Scientist: The target is a polyketide cyclase from Kribbella sp. ALI-6-A: MAAIVSTVEVAGTPDEVFAYVVDPDRFPEWQAGVLGGQLEGETAEVGAKCTTTRRIGGRERTVVSELVRLDPPRAWGVRGIDGPIRAAVDVTVEPVPGRRACKVRIDVDFEGHGIGKVLVPLLVRPQSRREMRGNMTRLKQRLDAAGGSASDDRGTAG

The starting design is a 79-residue minibinder: DPFLRIFFENPPDLFIEIRREPNGGGPLYELHVRYDDDFALNVRGISEEQLRDFLRQLREWMRQEYRERQRRRRRRRRR

A model of the two together, with the target as the first chain:
Amino acid sequence: MAAIVSTVEVAGTPDEVFAYVVDPDRFPEWQAGVLGGQLEGETAEVGAKCTTTRRIGGRERTVVSELVRLDPPRAWGVRGIDGPIRAAVDVTVEPVPGRRACKVRIDVDFEGHGIGKVLVPLLVRPQSRREMRGNMTRLKQRLDAAGGSASDDRGTAG
Amino acid sequence: DPFLRIFFENPPDLFIEIRREPNGGGPLYELHVRYDDDFALNVRGISEEQLRDFLRQLREWMRQEYRERQRRRRRRRRR
Repeated sequence: MAAIVSTVEVAGTPDEVFAYVVDPDRFPEWQAGVLGGQLEGETAEVGAKCTTTRRIGGRERTVVSELVRLDPPRAWGVRGIDGPIRAAVDVTVEPVPGRRACKVRIDVDFEGHGIGKVLVPLLVRPQSRREMRGNMTRLKQRLDAAGGSASDDRGTAG
Repeated sequence: DPFLRIFFENPPDLFIEIRREPNGGGPLYELHVRYDDDFALNVRGISEEQLRDFLRQLREWMRQEYRERQRRRRRRRRR
């Protein structure tokens, strides 16, 4: 199965954009259903465990993944390591030549185990496509608002 | 009110609740899936066609899972 690919153009330098999209404390601001996240250990290294907490129904669920790519300010990625549905997520940040803007690409690839083999193609992938559209819209809104504030003051007499 | 609830016991414990969504151009469904204590999934906007396909494939998966578990039990007992 092919990865679900989502792309959006956002305001900001690569450093600013990367710092936002990699920060687990910011995930709830743009990722629907996410309550929080944390990276285990004091410093991020490939192999480190990452947790995210999501609200599903009336319960909080924790998803454990492993950091598999970390290349600031260009890319980071995680892979789910337990449960019937395991997501591999890769985020890339590319500068737009000549502008203070970046293209953010997020690839999501699901691997189903046990009942996940039925759930992934029929339910999880279609839902993920819809969720990612919303997530990318919110990501753009947050970063464009921040970038607009930062670039405010070129007082030209007109 | 749910349109359909499905319970499966021993093992694994599987619960599926299907609700018809209110309002819309055609019937859409919300599915809530729980698997043991460790997994949950909530999916909205499922068409009738998707729902039928899901239930058919779920039934086939459960039949295959049951057969596989019987084979594993037989191998363990023969040791």

How does it sit on the target?

Colleague: Every complex here is a computed model, and every binding outcome is a prediction drawn from one. The binder's fourth strand, including F39 to I46, lies along the target and makes backbone hydrogen bonds to its Q127 and R130. Side chains from the binder's strands, together with F54, Q57, L58 and W61 of its helix, cover a hydrophobic helical stretch of the target bearing I115, V118, L119, L122 and L123.

Scientist: Each step is compared with the incumbent, the best design so far. Would a variant with F39L and D53G bind more weakly than the start, or more strongly?

Colleague: More weakly, the prediction says. Binder F39 rests against target P84, I85 and L119, whereas leucine reaches only P84, and binder N42 loses its hydrogen bond to target Q127. Position 53 grazes target L122 either way, but glycine may loosen the binder's helix, so either substitution could be responsible.

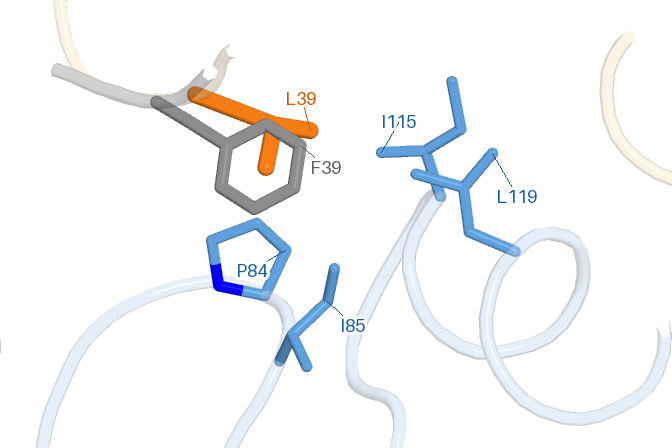
F39L near target P84, I85 and L119, with the old side chain gray, the new one orange and target residues blue. Each close-up shows one of several predicted models, with close polar atoms joined by dashes; the text follows the consensus of the predictions, so the two can differ.

Scientist: True or false: N42T with I46V makes a weaker binder.

Colleague: False; predicted binding barely shifts. On the fourth strand, threonine keeps the backbone bond to target Q127 and adds a hydrogen bond to the backbone of target G57. The shorter valine draws away from target L123, and binder W61 loses its bond to target G114. Gains and losses may cancel, and the incumbent stays.

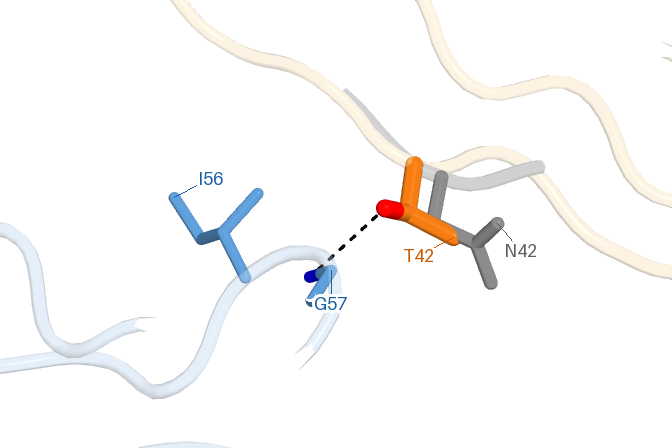
N42T beside target I56 and G57.

Scientist: Would Q57R, on the binder's helix, be worth keeping?

Colleague: No, predicted binding declines. Both side chains lie against target L122, so the contacts don't explain it. Positive charge may be unwelcome near a target helix that carries K117.

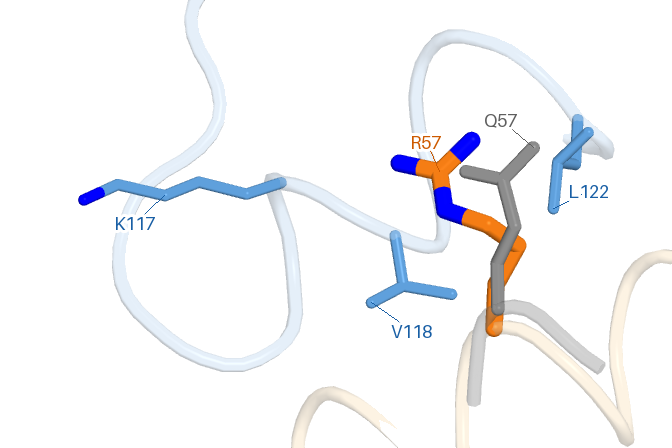
Q57R with target K117, V118 and L122.

Scientist: What does F39Y do to the strength of the complex?

Colleague: It is predicted to weaken it greatly, and the binder can no longer be placed reliably. Tyrosine adds only a hydroxyl, which presumably is too bulky or too polar for the spot among target P84, I85 and L119.

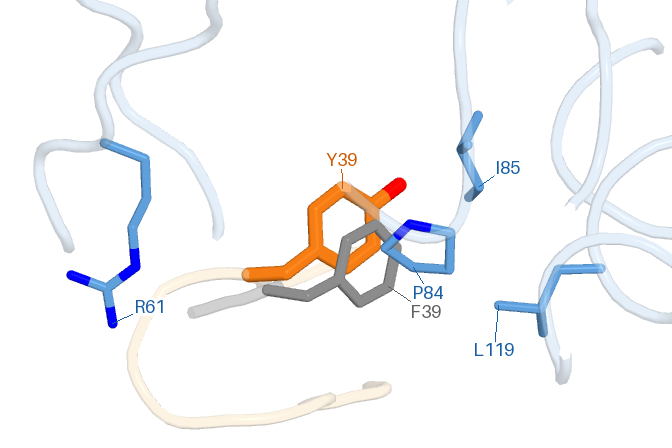
F39Y with target R61, P84, I85 and L119.

Scientist: Tell me whether F39T with N42D improves affinity.

Colleague: No, predicted affinity drops. Threonine gives up the ring's packing and only brushes target I85, while aspartate preserves the backbone bond to target Q127. Binder I46 and L58 also lose hold of target L123 and I115, respectively. Reduced hydrophobic contact is a plausible cause, though the new charge could contribute.

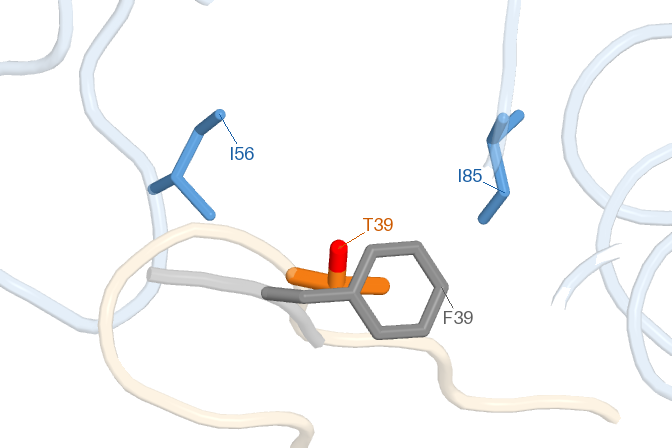
F39T near target I56 and I85, with the old binder laid onto the new pose.

Scientist: Would the W61E variant bind more weakly or more strongly?

Colleague: Far more weakly, by prediction, with no dependable placement. This helix tryptophan covers target G114, I115 and V118 and hydrogen-bonds to the G114 backbone. Glutamate has neither the broad ring nor its hydrogen-bond donor, and would bring a charge to a greasy surface.

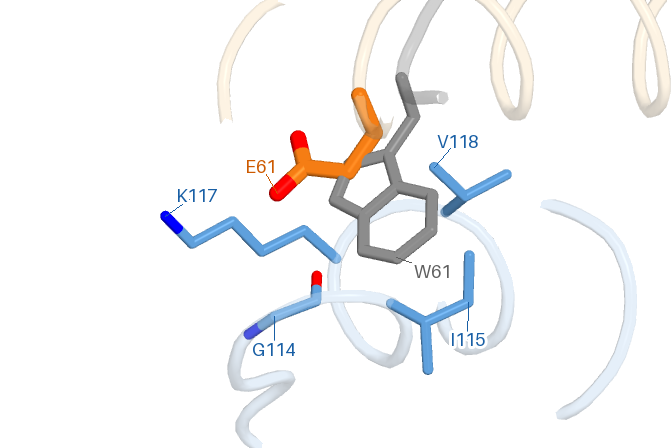
W61E with target G114, I115, K117 and V118.

Scientist: True or false: A40L weakens binding.

Colleague: False, it is predicted to bind more strongly. Alanine on the fourth strand touches target I56, while leucine reaches the hydrophobic pair P84 and I85. Binder F39 leaves that pair to lie against target R59 and make a backbone bond to target R61, and binder Y35 gains contact with P84. Leucine seems to fill the patch while letting its neighbor engage more of the target. This becomes the incumbent.

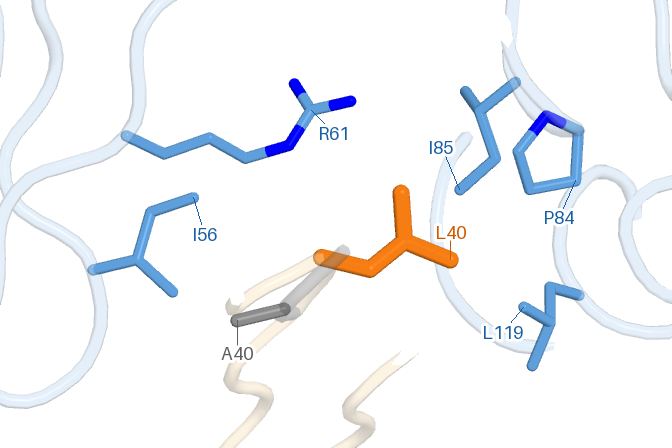
A40L among target I56, R61, P84 and I85.

Scientist: Would D38A with R44L be worth adopting?

Colleague: No, predicted binding declines sharply, and no trustworthy pose emerges. In the incumbent, these fourth-strand residues only skim target R61 and R130, respectively, which hardly explains so large a loss. Removing their charges might disturb the strand itself.

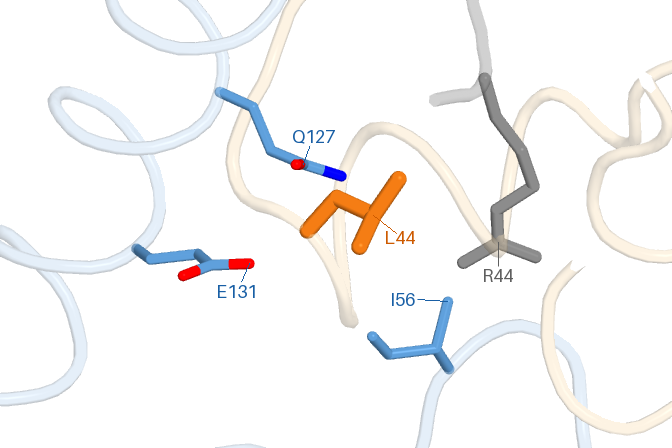
R44L near target I56, Q127 and E131, with the variant laid onto the earlier design's pose.

Scientist: What do L40N and N42R together do to the complex?

Colleague: They weaken it greatly in the model. Polar asparagine at 40 abandons target P84 and I85, and binder F39 moves back there. Arginine at 42 loses the close fit against target I56 and G57 and the backbone bond to Q127. Both changes erode the strand's contacts, so neither takes the blame alone.

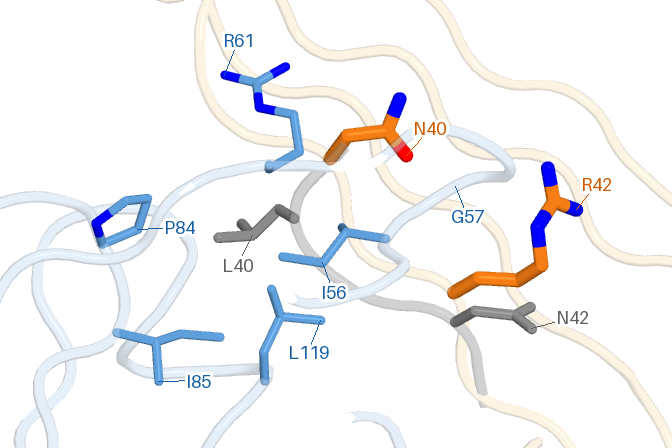
L40N and N42R with target I56, G57, P84 and I85.

Scientist: Does R34E, on the third strand, improve affinity?

Colleague: No, computed affinity is steady. Binder R34 sits near the like charge of target R59 in the starting design, but has no persistent partner in the incumbent, and glutamate finds none either. There is probably little repulsion to relieve, and the substitution is left out.

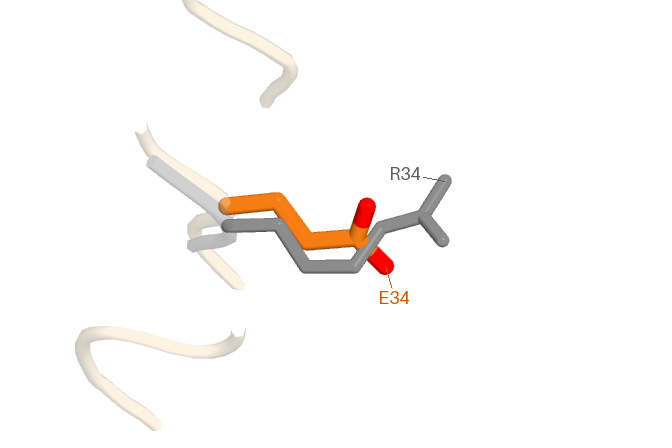
R34E, with no target residue close enough to be drawn.

Scientist: Would L14I bind more weakly than the incumbent, or more strongly?

Colleague: Probably neither; the predictions are roughly equal. Both side chains reach from the second strand to target I115, and their similar size and greasiness apparently serve equally well. L14 stays.

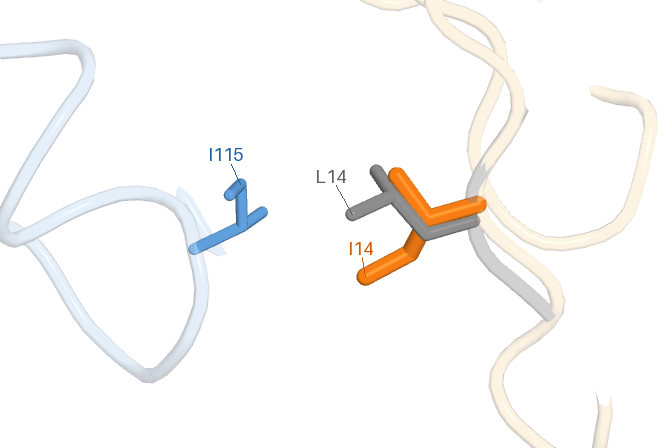
L14I beside target I115.

Scientist: True or false: V33F with D38E makes a weaker binder.

Colleague: True, as modeled. On the third strand, valine touches target L119 and phenylalanine extends to I115 as well, but binder L14 loses I115 and binder Y35 loses target P84. The ring may be crowding its neighbors. Glutamate at 38 also gives up a faint contact with target R61, so the cause is uncertain.

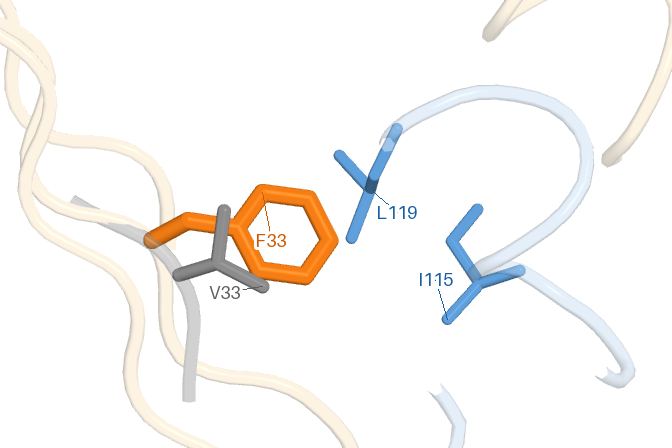
V33F with target I115 and L119.

Scientist: If L40D were adopted, would it be worth keeping?

Colleague: No, predicted binding falls steeply. Aspartate touches target I56 and forms salt bridges with target R59 and R61, but leaves P84 and I85 to binder F39, while binder L41 loses target L123. The salt bridges apparently cannot repay the loss of leucine's packing, perhaps because charged groups must shed water to pair.

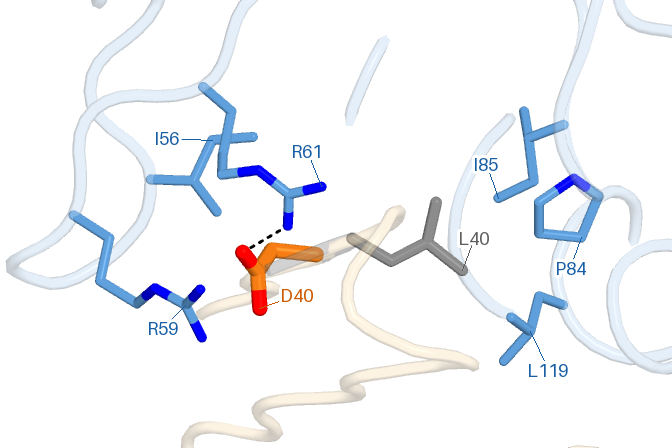
L40D among target I56, R59, R61, P84 and I85.

Scientist: What does Q57R do to the complex now that L40 is present?

Colleague: It weakens it again, by prediction. Contact with target L122 persists, while binder L40 slips off target P84 and binder F39 returns there. A loss in both backgrounds suggests that arginine itself suits this site poorly.

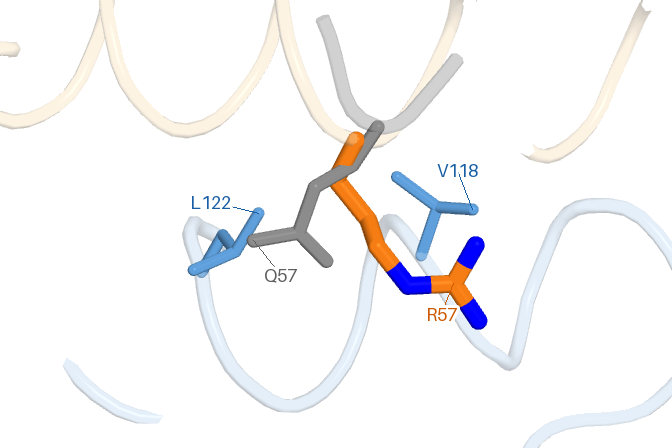
Q57R beside target V118 and L122.

Scientist: Tell me whether L40R improves affinity.

Colleague: No, expected affinity drops. Arginine leaves target P84 and I85 and lies against target R59, bringing like charges together. Repulsion may contribute, but aspartate also loses here, so the shared problem is probably the missing hydrophobic side chain.

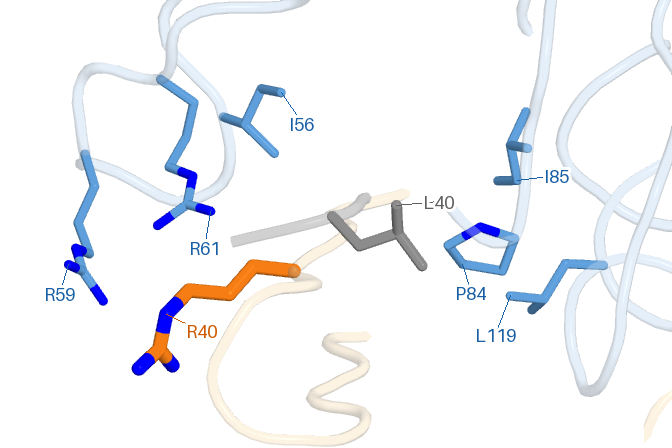
L40R with target R59, R61, P84 and I85.

Scientist: Would D38E with F54P bind more weakly or more strongly?

Colleague: Far more weakly, the model suggests, and it settles on no convincing arrangement. Binder F54 spans target V118, L119, L122 and L123, whereas D38 merely grazes target R61. Proline removes the ring and tends to break helices, making it the likelier culprit, though it isn't tested alone.

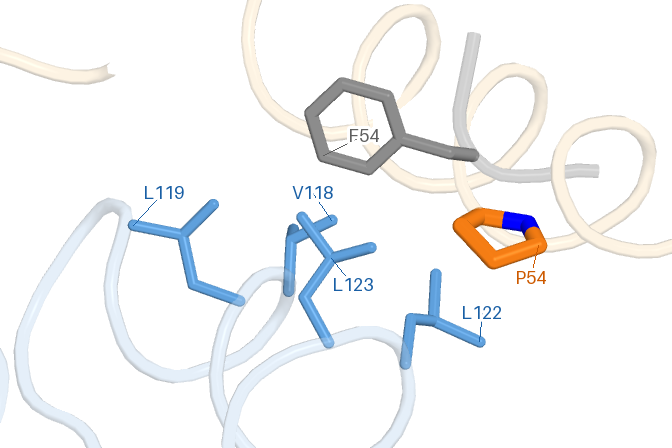
F54P near target V118, L119, L122 and L123, with the variant laid onto the earlier design's pose.

Scientist: True or false: Q57E weakens binding.

Colleague: False, predicted binding strengthens. Glutamate leans on target L122 as glutamine does, and binder R44 regains its backbone bond to target R130. Since arginine here does the opposite, negative charge may suit the target's basic residues, though no salt bridge appears. The incumbent now carries A40L and Q57E.

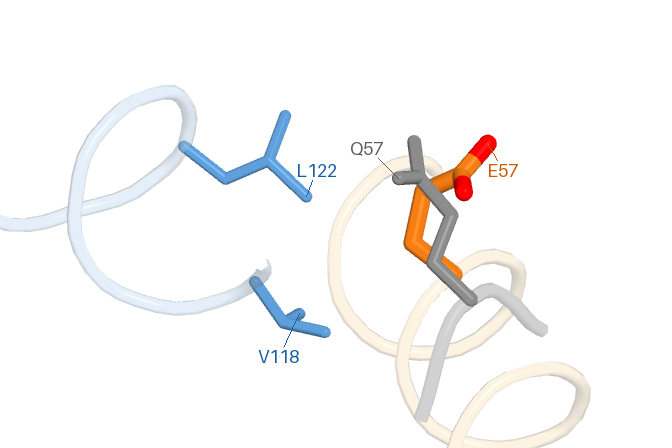
Q57E beside target V118 and L122.

Scientist: Would F39P with I46V be worth keeping?

Colleague: Yes, predicted binding improves, and both join the incumbent. Going into this step, binder F39 is modeled back against target P84, I85 and L119. Proline lies against target I56 and R59 instead, while valine at 46 keeps only a light touch on target L123. Proline may steady the backbone and leave the hydrophobic patch to binder L40, but neither substitution is isolated.

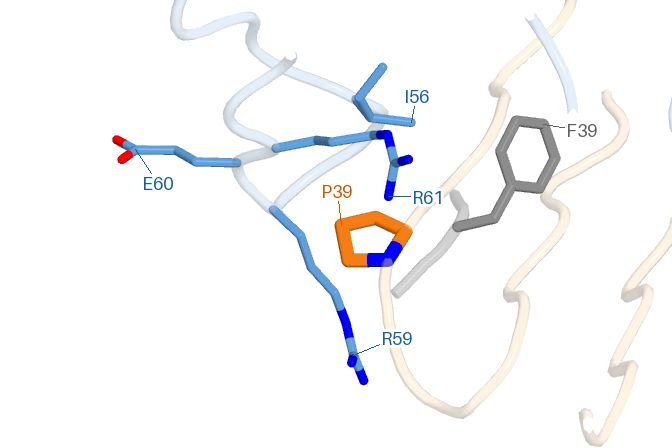
F39P near target I56, R59, E60 and R61, with the old binder laid onto the new pose.

Scientist: What does V33I do to the strength of the complex?

Colleague: Nothing notable is predicted. Isoleucine meets target L119 just as valine does, while binder L41 loses its contact there. The extra carbon may simply redistribute the packing, and V33 stays.

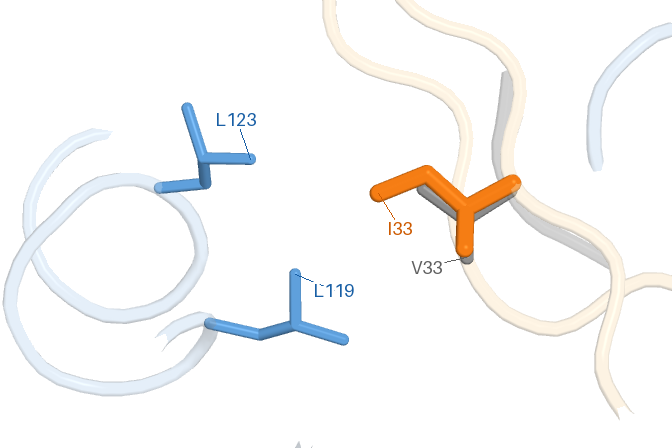
V33I with target L119 and L123.

Scientist: Which design comes out best overall?

Colleague: The one carrying F39P, A40L, I46V and Q57E: DPFLRIFFENPPDLFIEIRREPNGGGPLYELHVRYDDDPLLNVRGVSEEQLRDFLRELREWMRQEYRERQRRRRRRRRR

It is predicted to bind far better than the start, and its interface is modeled with confidence.

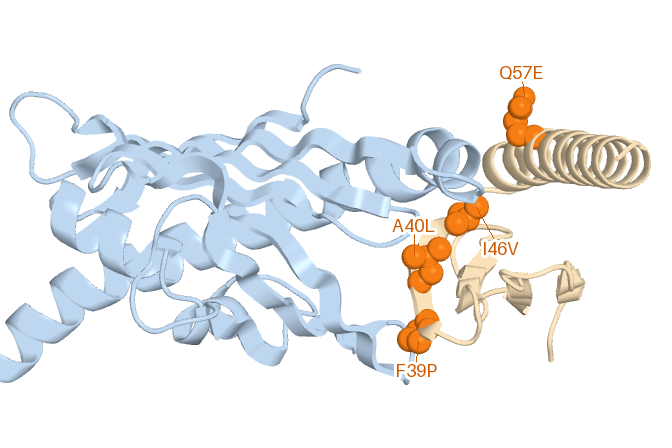
The whole final complex, with the target pale blue, the binder pale orange and the side chains that differ from the start as orange spheres.

Scientist: So what does this target want from a binder?

Colleague: The predictions favor broad hydrophobic cover of the target's helical stretch from I115 to V124. Binder F54 and W61 supply large rings, with W61 also bonding to the backbone of target G114, and aliphatic side chains at 14, 31, 33 and 41 fill in around them. On the fourth strand, they favor leucine at 40 against target P84 and I85, with backbone bonds from 42 and 44 to target Q127 and R130. Glutamate is preferred at binder position 57, and proline at 39 does well in the company of L40 and V46.

They disfavor charged side chains at binder position 40, even when salt bridges form, along with arginine at 57, glutamate at 61 and, in the starting background, tyrosine at 39. Asparagine at 40, phenylalanine at 33 and helix breakers at 53 or 54 also look best avoided, though that evidence comes only from paired substitutions.